Q: The target is the Ig-like V-type domain of human sialoadhesin: SWGVSSPQDVQGVKGSCLLIPCIFSFPADVEVPDGITAIWYYDYSGQRQVVSHSADPKLVEARFRGRTEFMGNPEHRVCNLLLKDLQPEDSGSYNFRFEISEVNRWSDVKGTLVTVT

The starting minibinder is: MEIVTKFKVEVTDDKGNKVTVDPAKKKVTNKGFTEEEVKQILKKAEDARKDESEGELKVLGKKVELKVVEMEFEEV

The two are predicted to dock like this:
């Protein structure tokens, strides 16, 4: 089945790092011819800023460049995201998306709410 | 306690066809898809509804977009 699992809420401290644990799934009959593109968004339902992008790092918003690292392994269905040097402005919703081909693409709408204090 | 997370799912193609799945009202509406297409669409919409997620998928050779349009939280 199609899905993304990550915590509902996580908390971090200004100046520290935060790991968002994450796993995803897709049906066994879906073929993966050329790997899986992994994308993390900030504010997916609003302005939808790119936080991490495995295929095109230039798409990452300037505010996140150098401060995020995809710690996942798409071959093992792991989508962990590392946020570094947290700022209070990083508070908000973070959502994972994966793309297998031009048609097999799936986005988490639930997201993970990050609170930085 | 009865926690029911209910999500309306809209499934569209690029020709204006639409299926809407409203589990709160136990309704499925269809504009333009064939009956077999609707059956396959409903299988894919179940993942979107249960997992609160969305995407672009192929159904019987046709690209469709599944969107979570409305979220309702019913009290336990």
């Amino acid at each position: 089945s199609w899905g993304v699992s990550s915590p509902q809420d996580v908390q971090g401290v200004k100046g520290s790092c935060l790991l968002i644990p994450c796993i995803f799934s897709f049906p066994a009959d879906v073929e993966v011819p050329d790997g899986i593109t992994a994308i993390w968004y900030y504010d997916y339902s609003g302005q939808r800023q790119v936080v991490s992008h495995s295929a095109d790092p230039k798409l990452v918003e300037a505010r996140f460049r150098g401060r995020t690292e995809f710690m996942g392994n798409p071959e093992h269905r792991v989508c962990n995201l590392l946020l570094k040097d947290l700022q209070p402005e990083d508070s908000g919703s973070y959502n994972f998306r994966f793309e297998i081909s031009e048609v097999n693409r799936w986005s988490d709408v639930k997201g993970t709410l990050v609170t930085v204090t | 306690m009865e926690i029911v997370t209910k999500f309306k799912v809209e499934v569209t193609d690029d020709k204006g066809n639409k299926v809407t799945v409203d589990p709160a009202k136990k309704k499925v509406t269809n504009k333009g898809f064939t009956e077999e297409e609707v059956k396959q669409i409903l299988k894919k919409a179940e993942d979107a509804r249960k997992d609160e997620s969305e995407g672009e998928l192929k159904v019987l050779g046709k690209k469709v977009e599944l969107k979570v349009v409305e979220m309702e939280f019913e009290e336990v």

A: All structures and binding outcomes here are computed predictions, with nothing measured.

Q: The first candidate swaps binder residues with Q40K, D51S and E52N. In the helix, Q40 has no steady contact, while D51 touches target G3, hydrogen-bonds to V4 and salt-bridges K110. Loop residue E52 pairs with the target backbone at V109 and K110. Is this a worse binder than the start?

A: Yes, it is predicted to bind far worse. No reliable pose emerges, so the swaps cannot be judged separately.

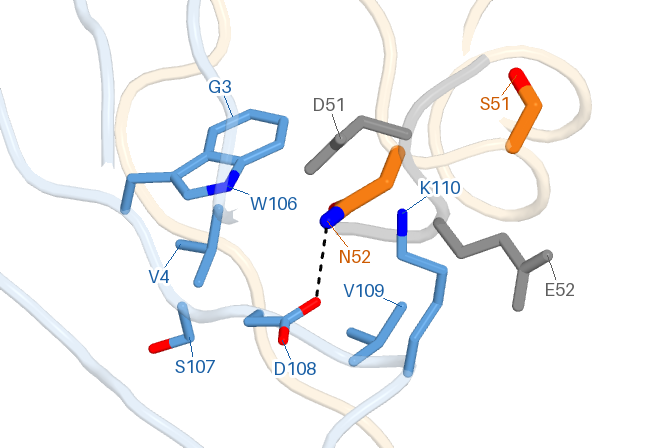
E52N and D51S, old side chains gray and new ones orange, with target residues including V4 and K110 in blue. The close-ups each come from a single predicted structure, whose polar contacts are dashed; the text counts only contacts that most of the models share.

Q: Next come D47H and D51Y. D47, also helical, rests against target S1 and W2 and hydrogen-bonds to W2's backbone. Is this stronger or weaker than the running best?

A: Much weaker, as modelled, with no dependable placement. Two rings may fit poorly where short side chains bond to the target's backbone.

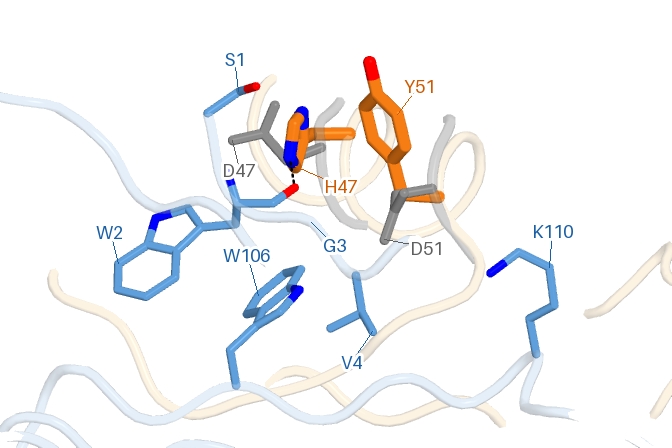
D47H and D51Y with target S1, W2 and K110.

Q: Take S53G, G55A and K63L. In binder strand 4, S53 hydrogen-bonds to target W106 and G55 grazes R105 and W106; strand 5's K63 touches target V103. Would this bind less well?

A: Yes, far less well in the prediction. The pose is uncertain, leaving the cause unexplained.

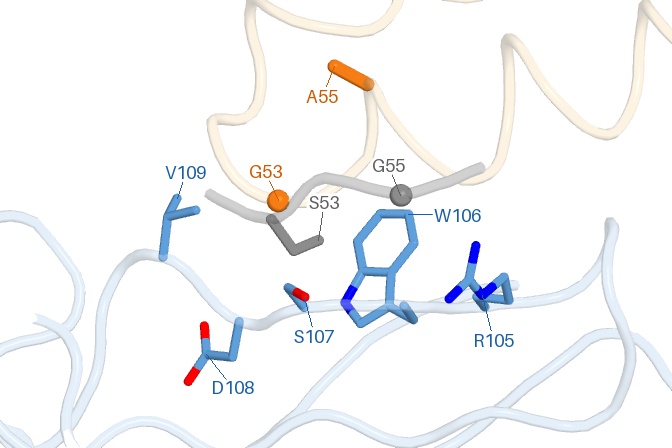
S53G and G55A with target R105 and W106.

Q: T20K changes a strand 2 position with no steady contact, while D47E and D51S replace the aspartates bonded to target W2 and V4. Is that likely to strengthen binding?

A: No, it probably weakens it greatly. No new contacts can be trusted, but glutamate's extra length might spoil the bond to target W2.

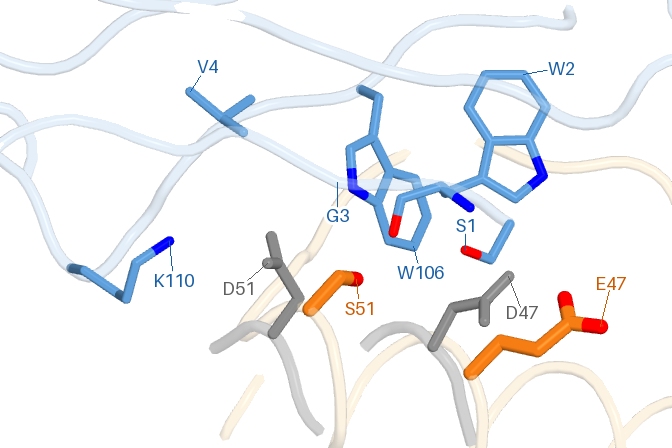
D51S and D47E laid onto the earlier pose, with target W2 and V4.

Q: D47V and K63E alter contacts with target W2 and V103, and V68F enlarges a strand 5 residue that brushes target V109. Is binding preserved?

A: No, predicted binding is sharply reduced, with no clear pose. One possible reason is that valine's side chain cannot hydrogen-bond as aspartate's does.

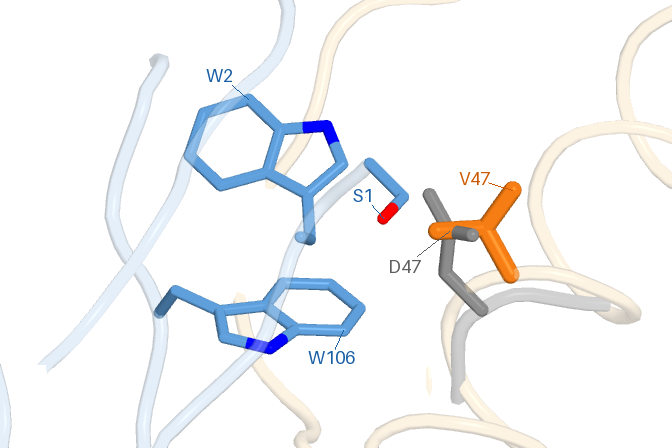
D47V overlaid on the earlier pose, with target S1 and W2.

Q: Now E54A, G55V and E56Y, along strand 4. Flanking G55, E54 hydrogen-bonds to target Y44 and E56 salt-bridges target R97, and both pair with the target's backbone. Would these swaps disrupt binding?

A: Yes, severe disruption is predicted, and the binder has no settled position. Losing both acids while crowding the paired strands could explain it.

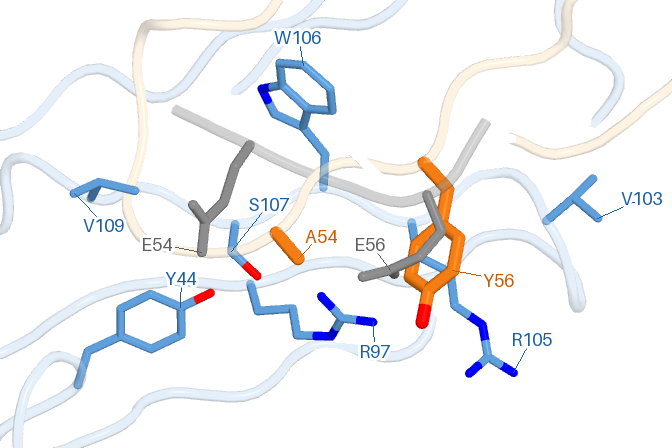
E54A and E56Y on the earlier pose, with target Y44 and R97.

Q: E54Y and E56W make those acids aromatic, and L57V shortens the neighboring residue, which lies against target W2 and W106. Is this a worse binder than the running best?

A: Yes, far worse by prediction. Its contacts are uncertain, though the rings presumably cannot replace the charges, and valine may not reach the tryptophans.

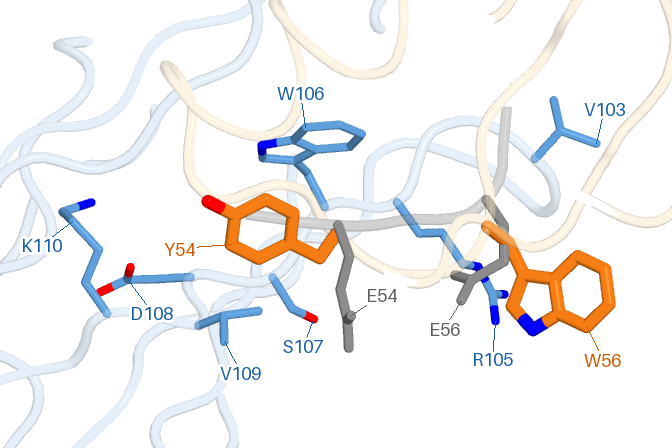
E54Y and E56W on the earlier pose, with target R105 and W106.

Q: What about E52Q, G55Y and L57Y, at positions meeting target K110, R105 and the two tryptophans respectively? Stronger or weaker?

A: Much weaker in the model, without a credible pose. Two tyrosines may be too bulky for the strands to stay paired.

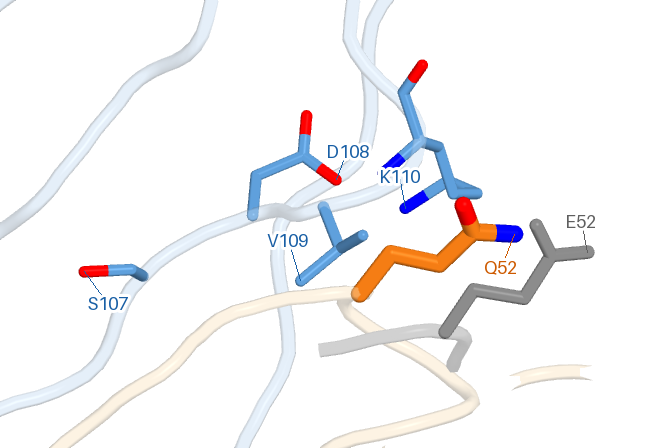
E52Q on the earlier pose, with target V109 and K110.

Q: D47Y and E54Y replace the acids that hydrogen-bond to target W2 and Y44. Would this candidate bind less well?

A: Yes, it is expected to bind far less well. No firm placement results; tyrosine can hydrogen-bond, but perhaps reaches too far here.

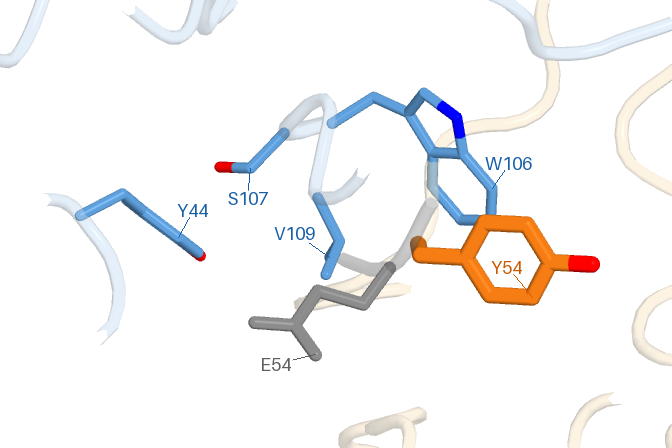
E54Y on the earlier pose, with target Y44 and V109.

Q: K44L changes a helix residue with no steady contact. With it come D51S and S53G, replacing the partners of target K110 and W106. Is this likely to strengthen binding?

A: Yes, a large gain is predicted, and this becomes the running best. Binder L44 grazes target W2, S51 hydrogen-bonds to W2's backbone, and G53 skims target W106 through V109, while binder A48 loses its contact with W106. Leucine may suit the tryptophan's surroundings, and glycine may let the strand settle closer. Yet D51S and S53G also appear in losing candidates, so context seems to matter and no single swap earns the credit.

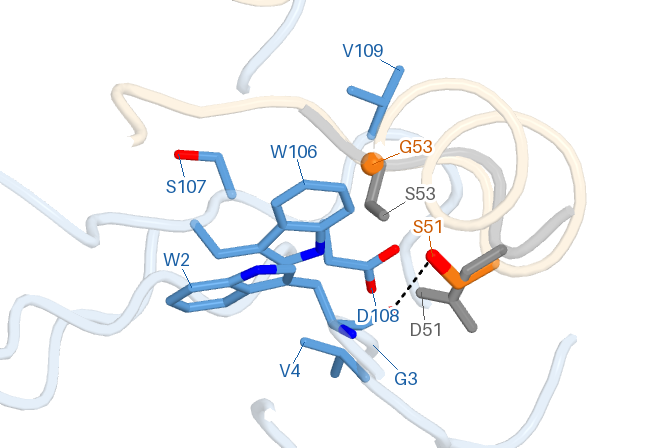
D51S and S53G with target W2 and W106 through V109.

Q: On that background come G53I, E56F and L57S. G53 skims the target strand, E56 pairs with target R97, and L57 meets both tryptophans. Is binding preserved?

A: No, modelled binding falls steeply and the pose becomes unreliable. Crowding at 53, a missing salt bridge and reduced hydrophobic packing could each contribute.

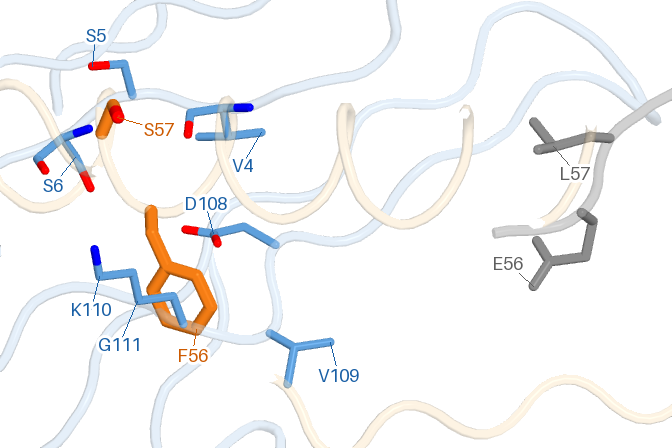
E56F and L57S on the earlier pose, with target V4, D108 and K110.

Q: Would E52N, E54G and E56Y disrupt binding? They replace the glutamates touching target K110, Y44 and R97.

A: Yes, badly, according to the prediction. No convincing pose remains, possibly because 54 and 56 lose their polar contacts and glycine loosens the strand.

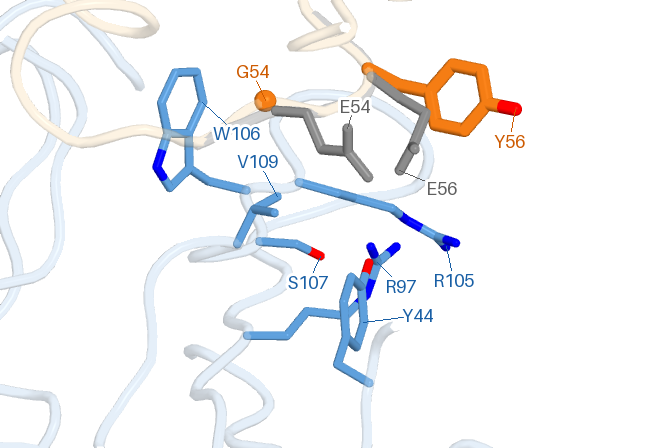
E56Y and E54G with target Y44 and R97.

Q: Consider S51P, E54D and L57G. S51 bonds to target W2, E54 bonds to target Y44, and L57 leans on the tryptophans. Is this a worse binder?

A: Yes, it is computed to be far worse, with no trustworthy arrangement. Proline may distort the helix, and glycine leaves no side chain to cover the rings.

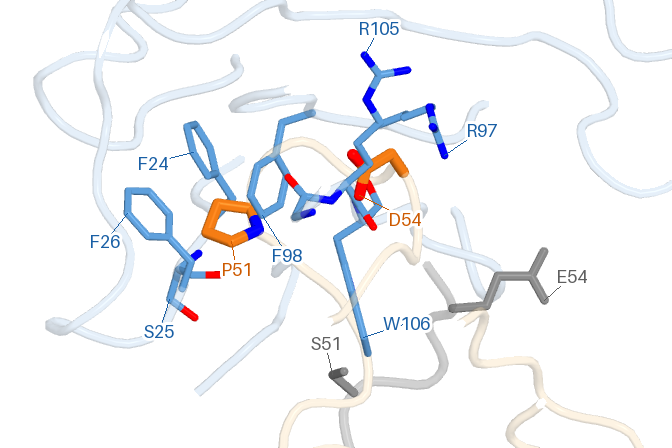
E54D and S51P on the earlier pose, with target R97, R105 and W106.

Q: E52L changes the loop residue paired with target V109 and K110, and E56D shortens the acid facing target R97. Stronger or weaker than the running best?

A: Stronger, as predicted, and both swaps carry forward. L52 keeps the backbone bonds and the packing against K110, while D56 keeps the salt bridge. Binder A48 regains target W106, and binder M71 now meets target V109. Backbone bonds need no particular side chain, and leucine may suit lysine's hydrocarbon stem, though neither swap is isolated.

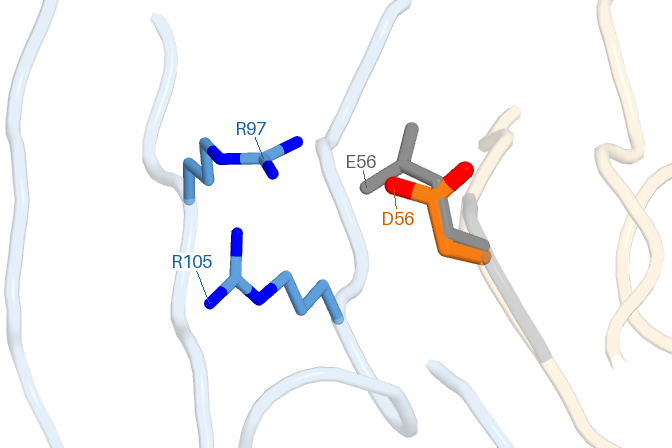
E56D with target R97 and R105.

Q: L52Y then alters that contact with target K110, and E54K reverses the charge beside target Y44. Would this bind less well?

A: Yes, much less well in the model, with the pose left unresolved. Lysine cannot accept a hydrogen bond as glutamate can, although the larger residue at 52 could also matter.

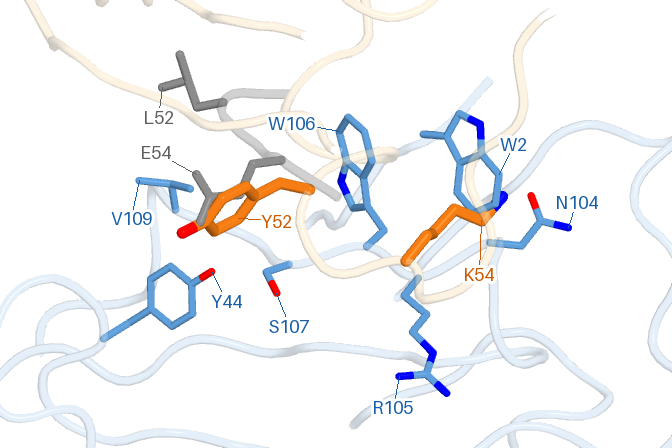
L52Y and E54K on the earlier pose, with target Y44 and V109.

Q: G53R, E54Q and K63R change residues next to target W106, Y44 and V103 respectively. Are they likely to strengthen binding?

A: No, they probably weaken it a great deal. The new contacts are unclear, but arginine may not fit where glycine approaches the target.

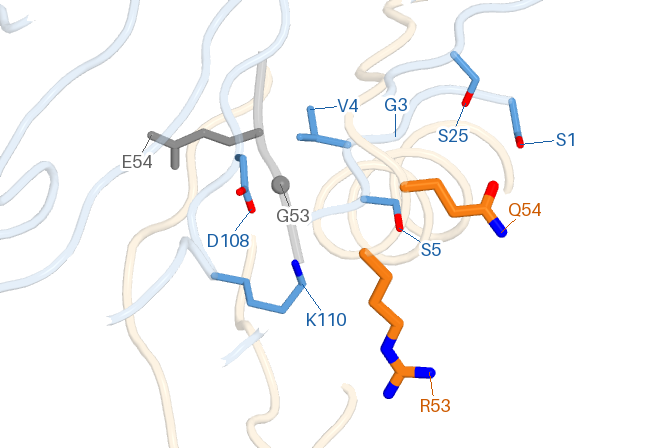
E54Q and G53R on the earlier pose, with target V4, D108 and K110.

Q: G53R also comes with E2S and K58T. E2, in strand 1, brushes target Q8, and K58, in strand 4, touches target V103. Is binding preserved?

A: No, it is predicted to drop heavily, again without a secure pose. Both G53R candidates and the G53I candidate lose, suggesting limited room, though each carries other swaps.

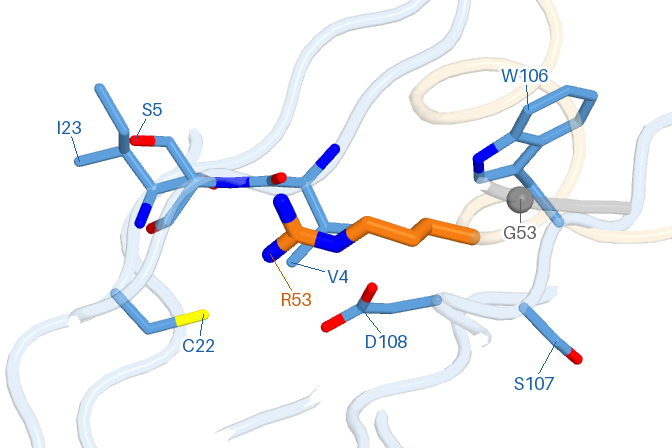
G53R on the earlier pose, with target W106, S107 and D108.

Q: Would V4L, D56E and K58L disrupt binding? The binder's V4, in strand 1, has no steady contact, D56 salt-bridges target R97, and K58 rests on target V103.

A: No, they enhance predicted binding, giving a new running best. Binder L4 still lacks a steady contact, E56 retains the salt bridge, and L58 lies against target V103. Leucine plausibly suits that valine better than lysine does, but these largely unchanged contacts do not show which swap helps.

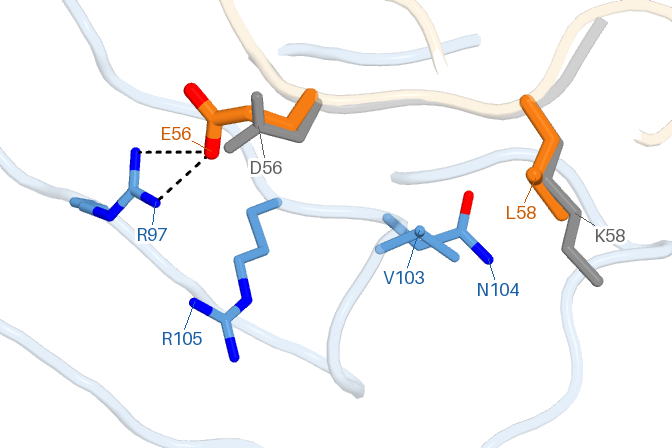
D56E and K58L with target R97 and V103.

Q: Take D47F, E54I and L57R. D47 and E54 hydrogen-bond to target W2 and Y44, and L57 meets the tryptophans. Is this a worse binder than the running best?

A: Yes, far worse by prediction, with no well-defined pose. Removing two hydrogen-bonding side chains and putting a charge into a hydrophobic contact may all be costly.

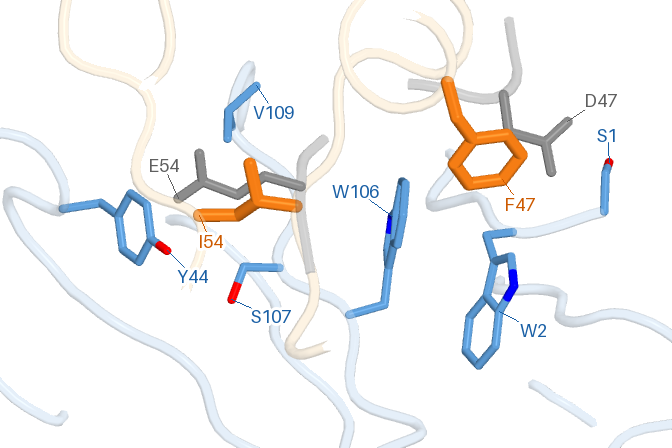
E54I and D47F with target W2 and Y44.

Q: Which design comes out best overall?

A: The one carrying V4L, K44L, D51S, E52L, S53G and K58L, with glutamate back at 56. It has a confidently modelled interface and is predicted to bind far better than the start.

Its sequence is: MEILTKFKVEVTDDKGNKVTVDPAKKKVTNKGFTEEEVKQILKLAEDARKSLGEGELLVLGKKVELKVVEMEFEEV

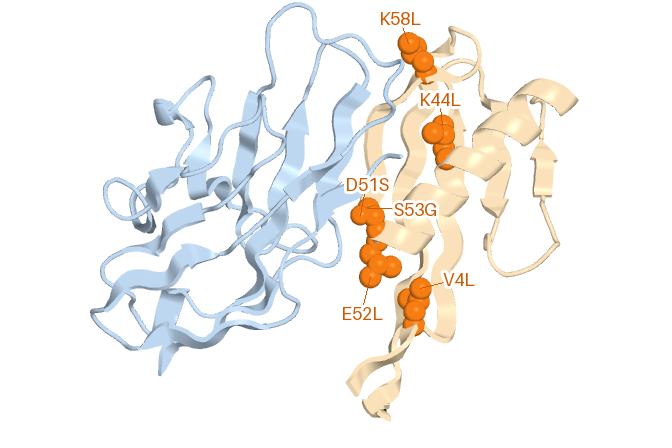
The whole final complex, target pale blue and binder pale orange, with side chains that differ from the start as orange spheres.

Q: What does this target want from a binder?

A: The predictions favor backbone pairing from binder 52, 54 and 56 to the target stretch from N104 to K110. Along it, they favor glutamate at 54 for target Y44 and an acid of either length at 56 for target R97. Leucines at 52, 57 and 58 cover target K110, the W2 and W106 pair, and V103 respectively.

In the helix, the preferred side chains are short: D47 and S51 bond to the target backbone at W2 and V4 in the final model, and A48 meets target W106. Around the edges, binder E2, M71 and F73 engage target K110, and binder K63 touches target V103.

The predictions disfavor bulk at 53 and 55, replacing D47 or E54, removing the charge at 56, and exchanging L57 for something smaller, aromatic or charged. Because the swaps always come in groups, each preference is an inference from combinations.